# Substitutions in a minibinder against a mycobacterial GNAT acetyltransferase

The binder covered a loop-rich surface of a GNAT family N-acetyltransferase from Mycobacteriaceae. Aromatic and aliphatic side chains lay among several arginines on these loops, and the adjoining strands contributed both acidic and hydrophobic residues. All structures and binding effects described here were computed, and no binder was made or assayed.

Target sequence: MSLELVQVPYRSGTPPFPLRDGYKFGWRSLMRDPDKATYFEVLRDRTAVARVETDENSYFDCYVGVPSNLRITALEIQLIDVLEQHRRQGIGRAVIEDLSRMYPDRRLVAFSEDADEFWRHLGWDRFERRVDDPRYPSASRPLYVQGGEGFS

Starting binder, 79 residues: MTIEEILEEFKERIKNLEGVDPRYTMSELHNVRRETKVGLNERLASKKYSPEEKAEIVEYMDKLKEELDEAEEEIEEKM

The binder's second helix ran across the site, its third helix lay along the target segment from R28 to R32, and its first helix approached target R129. Each mutant was made from the template, meaning the best design up to that point, and was compared with it.

1. F10→Y + A45→G left predicted binding essentially unchanged. Binder A45, in helix 2, had rested against target F25, whereas glycine only grazed that loop, suggesting that the methyl group contributed little. Position 10, in helix 1, made no lasting target contact with either ring. The starting design remained the template.

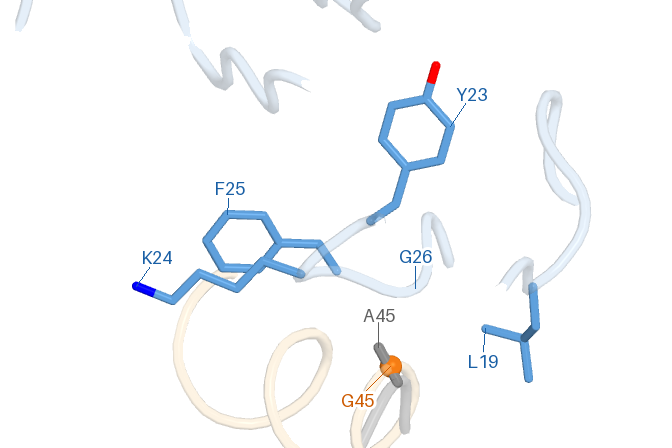
A45→G beside target L19, Y23, K24, F25 and G26, with the old side chain in gray, the new in orange and target residues in blue. Only one of the repeated predictions is pictured each time, with dashes for its possible hydrogen bonds; the text counts only contacts that most of the models share.

2. L17→E + A45→F came out about level in the prediction. The new phenylalanine reached beyond target F25 to L19, Y23, K24 and G26, while binder loop position 17 stayed off the interface. A salt bridge formed between binder E9 and target R135, but those to target R129 and D21 were lost, possibly offsetting the broader packing.

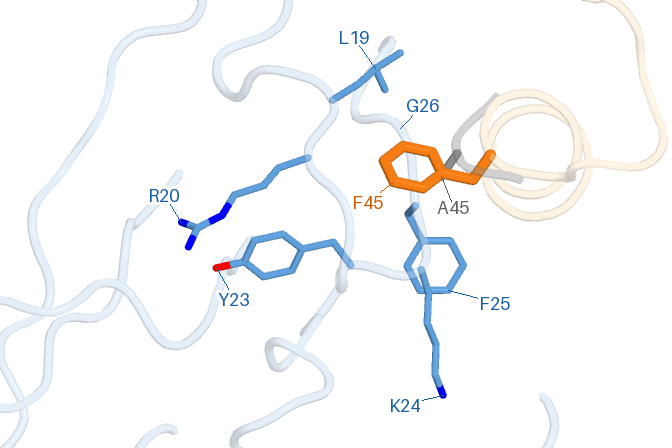
A45→F with target L19, R20 and Y23 through G26.

3. With N16→Q + L44→Y, predicted affinity hardly moved. Tyrosine at position 44 of helix 2 settled against target L19, which leucine had only brushed, but glutamine in the binder loop gave up the contact of N16 with target R135. The effects may have cancelled, or both may have been small.

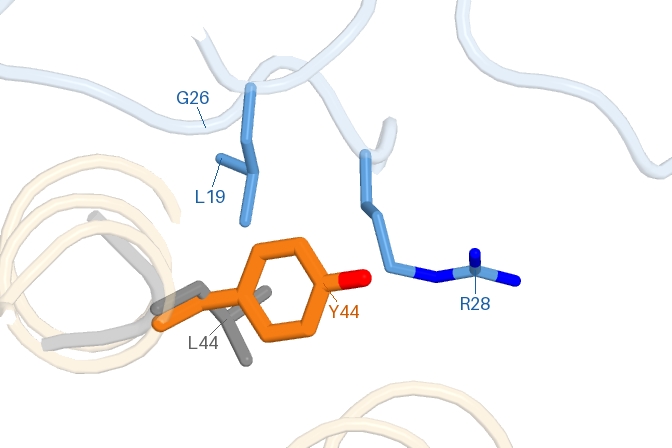
L44→Y near target L19, G26 and R28.

4. V20→A + K65→S was computed to be roughly neutral. Binder K65, in helix 3, had lain against target L30 and hydrogen-bonded to the backbone of M31; the much shorter serine scarcely reached L30. Binder E72 also lost its salt bridge to target R32, so these interactions appeared dispensable. Loop position 20 had no stable target contact before or after.

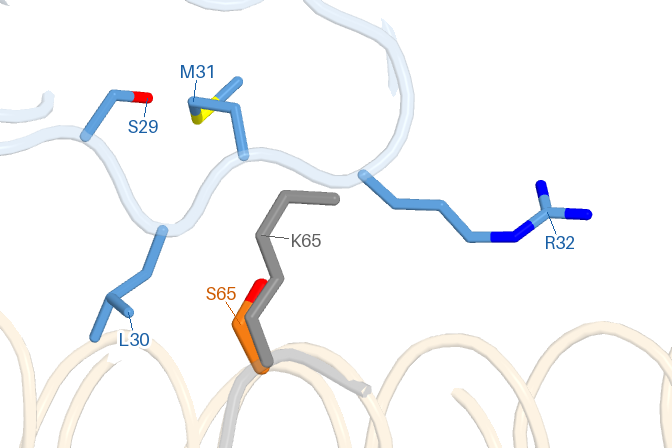
K65→S alongside target S29, L30, M31 and R32.

5. N16→Y + M61→V made no appreciable difference to predicted binding. The loop tyrosine kept the contact with target R135, added one with D133 and hydrogen-bonded to the backbone of D132. In helix 3, valine touched target R28 and L30 as methionine had. The contacts did not explain why the added interactions brought no benefit.

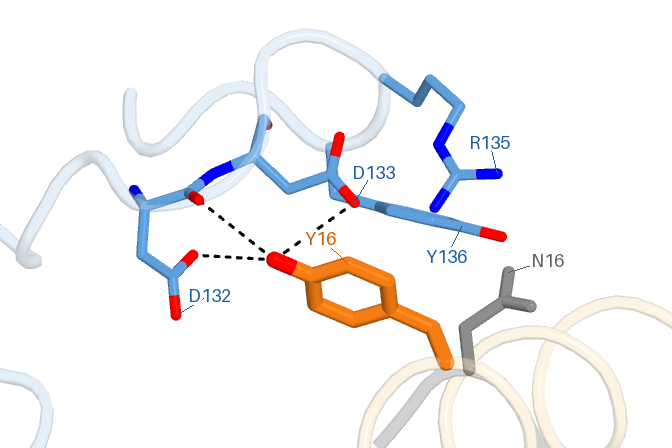
N16→Y with target D132, D133, R135 and Y136.

6. For M26→Y + N31→I, both in helix 2, predicted affinity stayed near that of the template. Tyrosine took over methionine's contact with target Y59. Isoleucine exchanged a hydrogen bond to target Y63 for packing against Y63, F111 and R141, and binder H30 gained a hydrogen bond to target E76. These gains may have balanced the losses, which included the salt bridge from binder R23 to target D61.

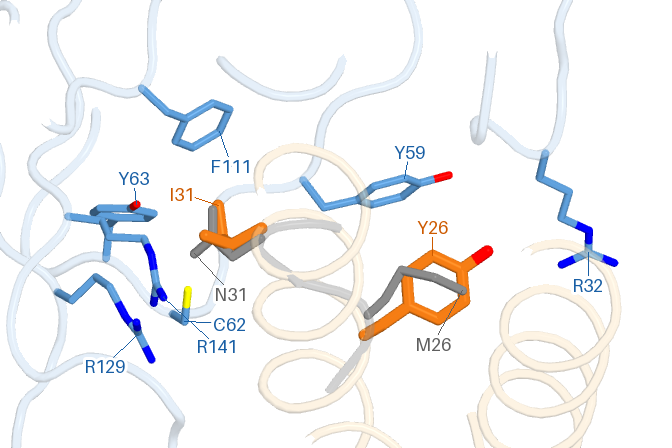
M26→Y + N31→I among target residues including Y59, Y63, F111 and R141.

7. R23→H + E76→K finished about even with the template in the prediction. Histidine in helix 2 still touched target D61, losing arginine's salt bridge to it but also relieving a like-charge approach to target R71. In helix 3, lysine replaced a salt bridge to target R32 with a potential repulsion. Neither original charge pair seemed essential, and the starting design was still the template.

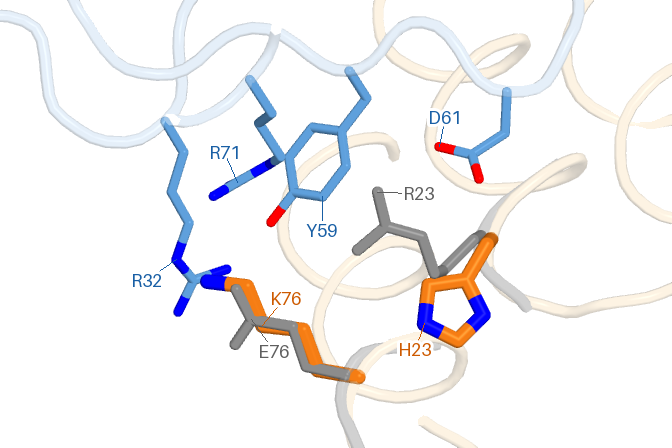
R23→H + E76→K with target R32, Y59, D61 and R71.

8. V38→F + A71→V improved predicted binding. Valine at position 38 of helix 2 had touched only target F25, whereas phenylalanine also reached L79 and E113, plausibly filling a partly hydrophobic recess. Nearby, binder R33 and K37 gained contact with target M31. Position 71, in helix 3, had no persistent target contact, although an indirect contribution could not be excluded. Both substitutions were carried into the new template.

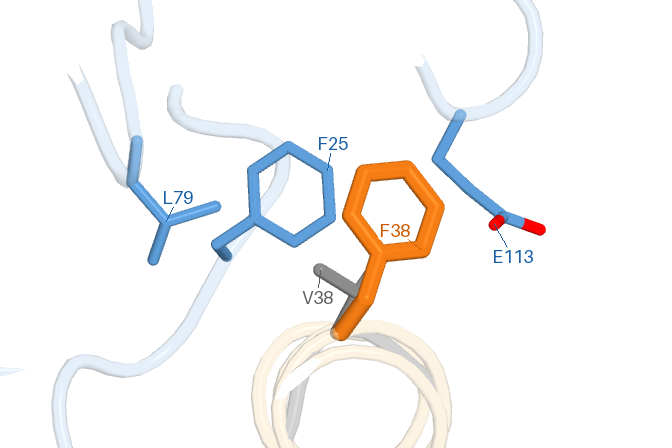
V38→F with target F25, L79 and E113.

9. E9→L + V58→I was expected to leave affinity much as it was. In this template, E9 of helix 1 hydrogen-bonded to target Y136; leucine could not, but lay against both R135 and Y136. Isoleucine in helix 3 preserved valine's contact with target R28. The trade of a polar bond for packing appeared even, and neither substitution was kept.

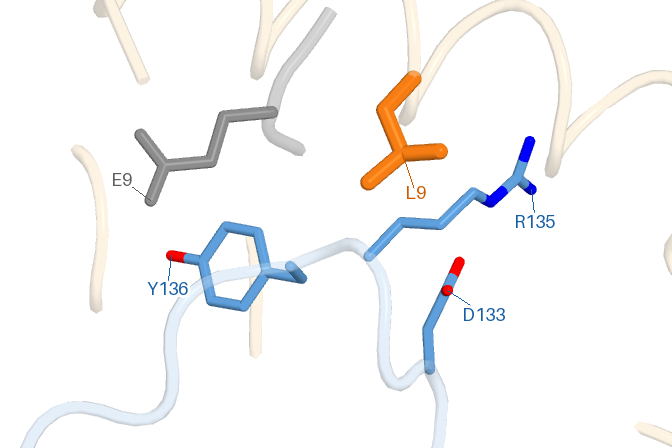
E9→L near target D133, R135 and Y136, with the old binder superimposed on the new pose.

10. With R34→V + K37→E, predicted affinity fell sharply. In the middle of helix 2, binder R34 had formed a salt bridge with target E76 and rested on F111, while binder K37 had paired with target E53 and hydrogen-bonded to Q78. Valine touched only target R141. Glutamate bonded to the backbone of target L30 but put a negative charge beside E53. Lost complementarity to these acidic strand residues was the likely cause, though the share of each substitution was unresolved.

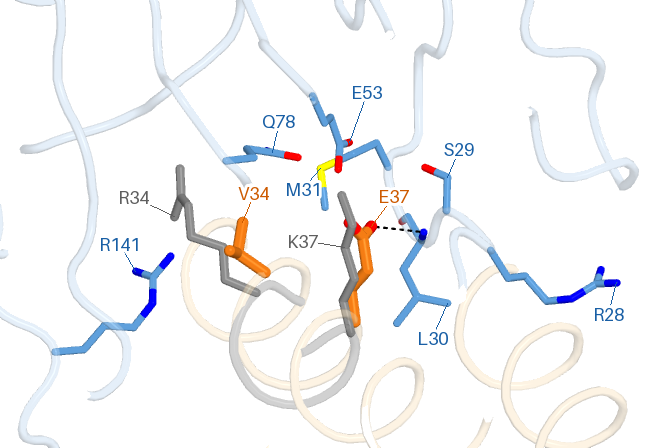
R34→V + K37→E with target residues including S29, L30, E53, Q78 and R141.

11. R34→Q + A45→W was computed to be strongly unfavorable. Glutamine hydrogen-bonded to target E76 and R141 but lacked arginine's salt bridge and its contact with F111. Tryptophan spread over the target loop from L19 to F25 and bonded to the Y23 backbone. Because glycine and phenylalanine had been tolerated at binder position 45, and mutant 10 had also removed R34, loss of the arginine was the simpler explanation. A penalty from tryptophan's bulk remained possible.

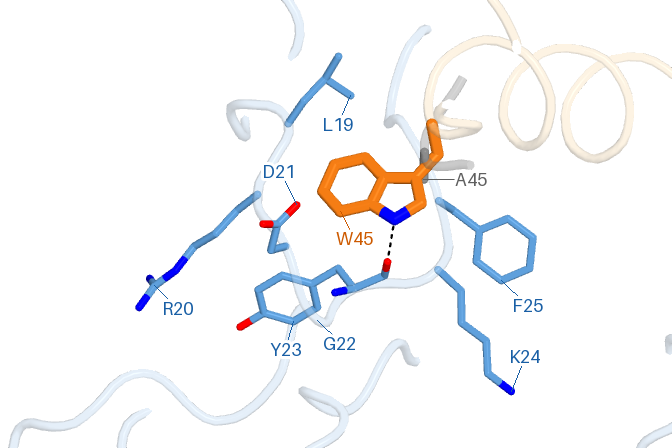
A45→W beside target residues L19 through F25.

12. After F38→Y + A45→G, predicted binding was practically the same. Tyrosine met target F25, L79 and E113 just as phenylalanine had, suggesting that the site accommodated the hydroxyl without benefiting from it. Glycine again loosened the contact with target F25 at no evident cost. Mutant 8 remained the template.

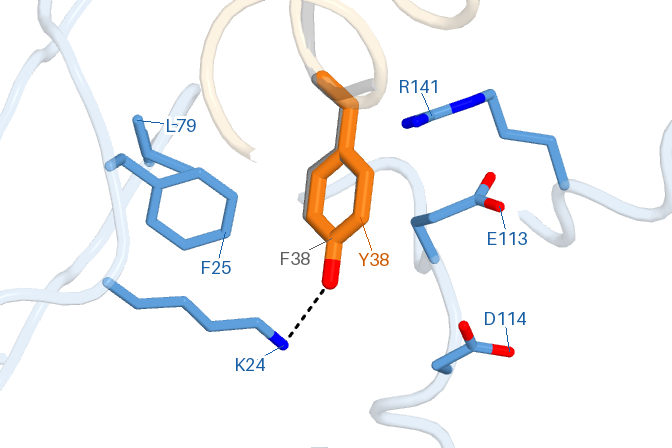
F38→Y among target residues including F25, L79 and E113.

13. T25→I + N31→D, both in helix 2, came out ahead in the prediction. Aspartate retained asparagine's hydrogen bond to target Y63 and added a salt bridge to R129. A carboxylate of similar size plausibly suited this arginine-rich patch, consistent with the lack of gain when mutant 6 placed isoleucine there. Position 25 made no sustained target contact, but its substitution was not examined separately and may have helped indirectly. Both entered the template.

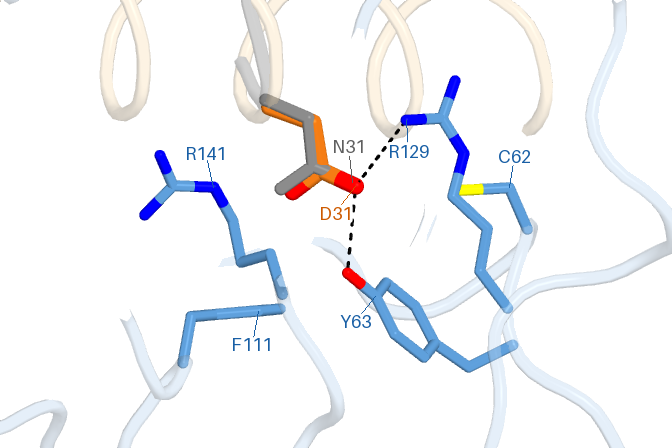
N31→D with target C62, Y63, F111, R129 and R141.

14. H30→L + G39→V produced no clear shift in predicted affinity. Leucine in helix 2 maintained histidine's contact with target Y59 and extended it to S58, while position 39, farther along the helix, did not engage the target in either form. The imidazole therefore seemed unnecessary, and the template was retained.

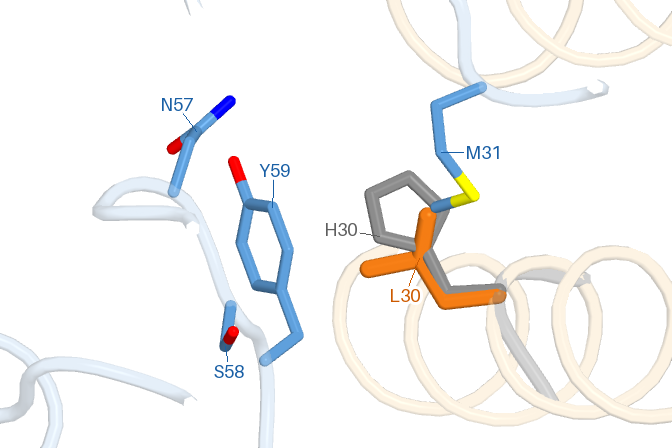
H30→L near target M31, N57, S58 and Y59.

15. E35→R + F38→V was computed to be about neutral. Binder E35, in helix 2, had only skimmed target R141; arginine lay against it, bringing positive charge near both R141 and R129. Valine kept target F25 but no longer reached L79 or E113. The contacts did not account for this tolerance, which cast doubt on crediting the gain in mutant 8 to phenylalanine alone. Neither substitution was adopted.

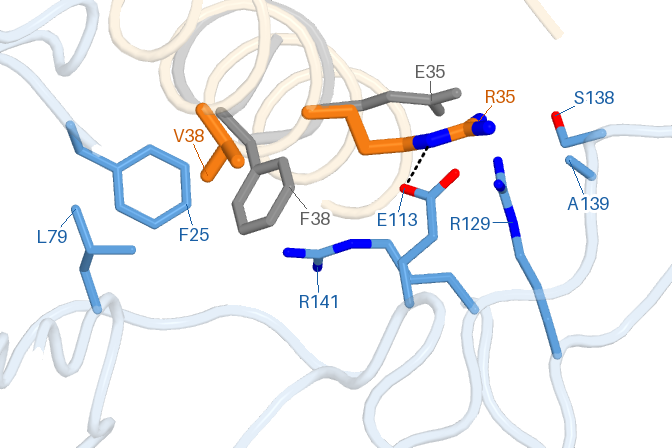
E35→R + F38→V with target residues including F25, L79, E113, R129 and R141.

16. M26→H + E72→V reduced predicted binding. Histidine in helix 2 still touched target Y59 but offered a more polar surface than methionine or the tyrosine tolerated in mutant 6. Valine in helix 3 stayed against target R32 without the salt bridge, and binder M1 and E9 lost their interactions with target R135. Either substitution could have been responsible, although the E72 bridge had also disappeared in mutants 4 and 7 without a penalty.

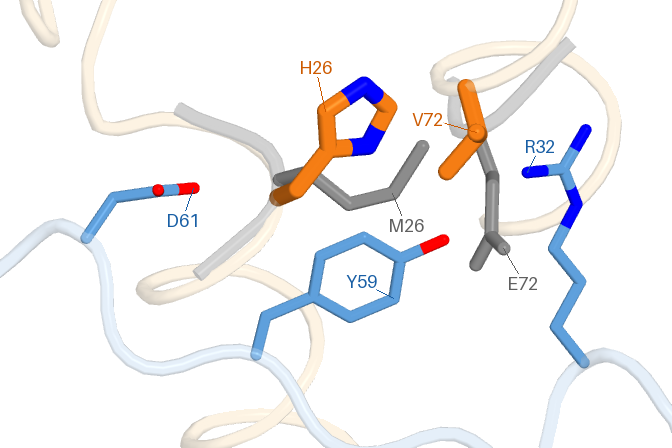
M26→H + E72→V with target R32, Y59 and D61.

The best design overall was mutant 13, which carried T25→I + N31→D + V38→F + A71→V relative to the start. Its predicted binding was improved over that of the starting design, and its interface was modelled with confidence.

Final binder sequence: MTIEEILEEFKERIKNLEGVDPRYIMSELHDVRRETKFGLNERLASKKYSPEEKAEIVEYMDKLKEELDEVEEEIEEKM

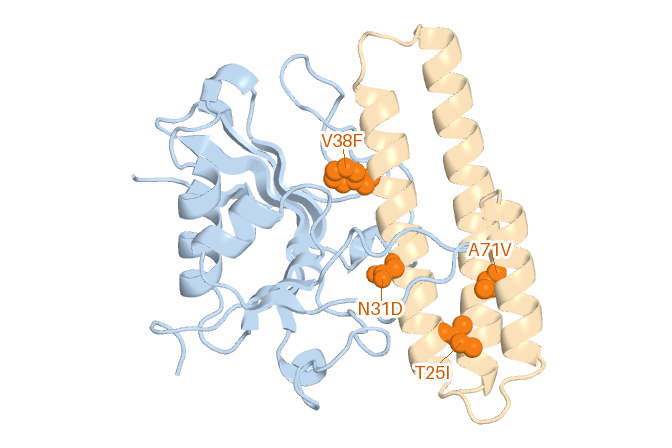
The whole final complex, with the target in pale blue, the binder in pale orange and side chains that differ from the start as orange spheres.

Taken together, the predictions favored a binder whose second helix matched the target's local charges. The clearest preference was for arginine at binder position 34, facing target E76 and F111. Lysine at 37, facing target E53 and Q78, and aspartate at 31, beside target Y63 and R129, completed the pattern, although each was judged only alongside another substitution. Phenylalanine or tyrosine at binder position 38 covered target F25 and L79, but the need for a ring was uncertain. Methionine or tyrosine at 26 suited target Y59.

The favored design also retained binder S27 and N41, polar residues that hydrogen-bonded to the target backbone and were never varied. Its third helix offered hydrophobic side chains at 58 and 61 to the target R28–L30 stretch, and acidic ones, including D62 and E72, to target R28 and R32. Added packing at binder positions 9, 16, 44 and 45 brought no predicted advantage. The changes to avoid, on these predictions, were replacing binder R34 with a neutral residue, placing an acid at 37 beside target E53, and combining histidine at 26 with valine at 72.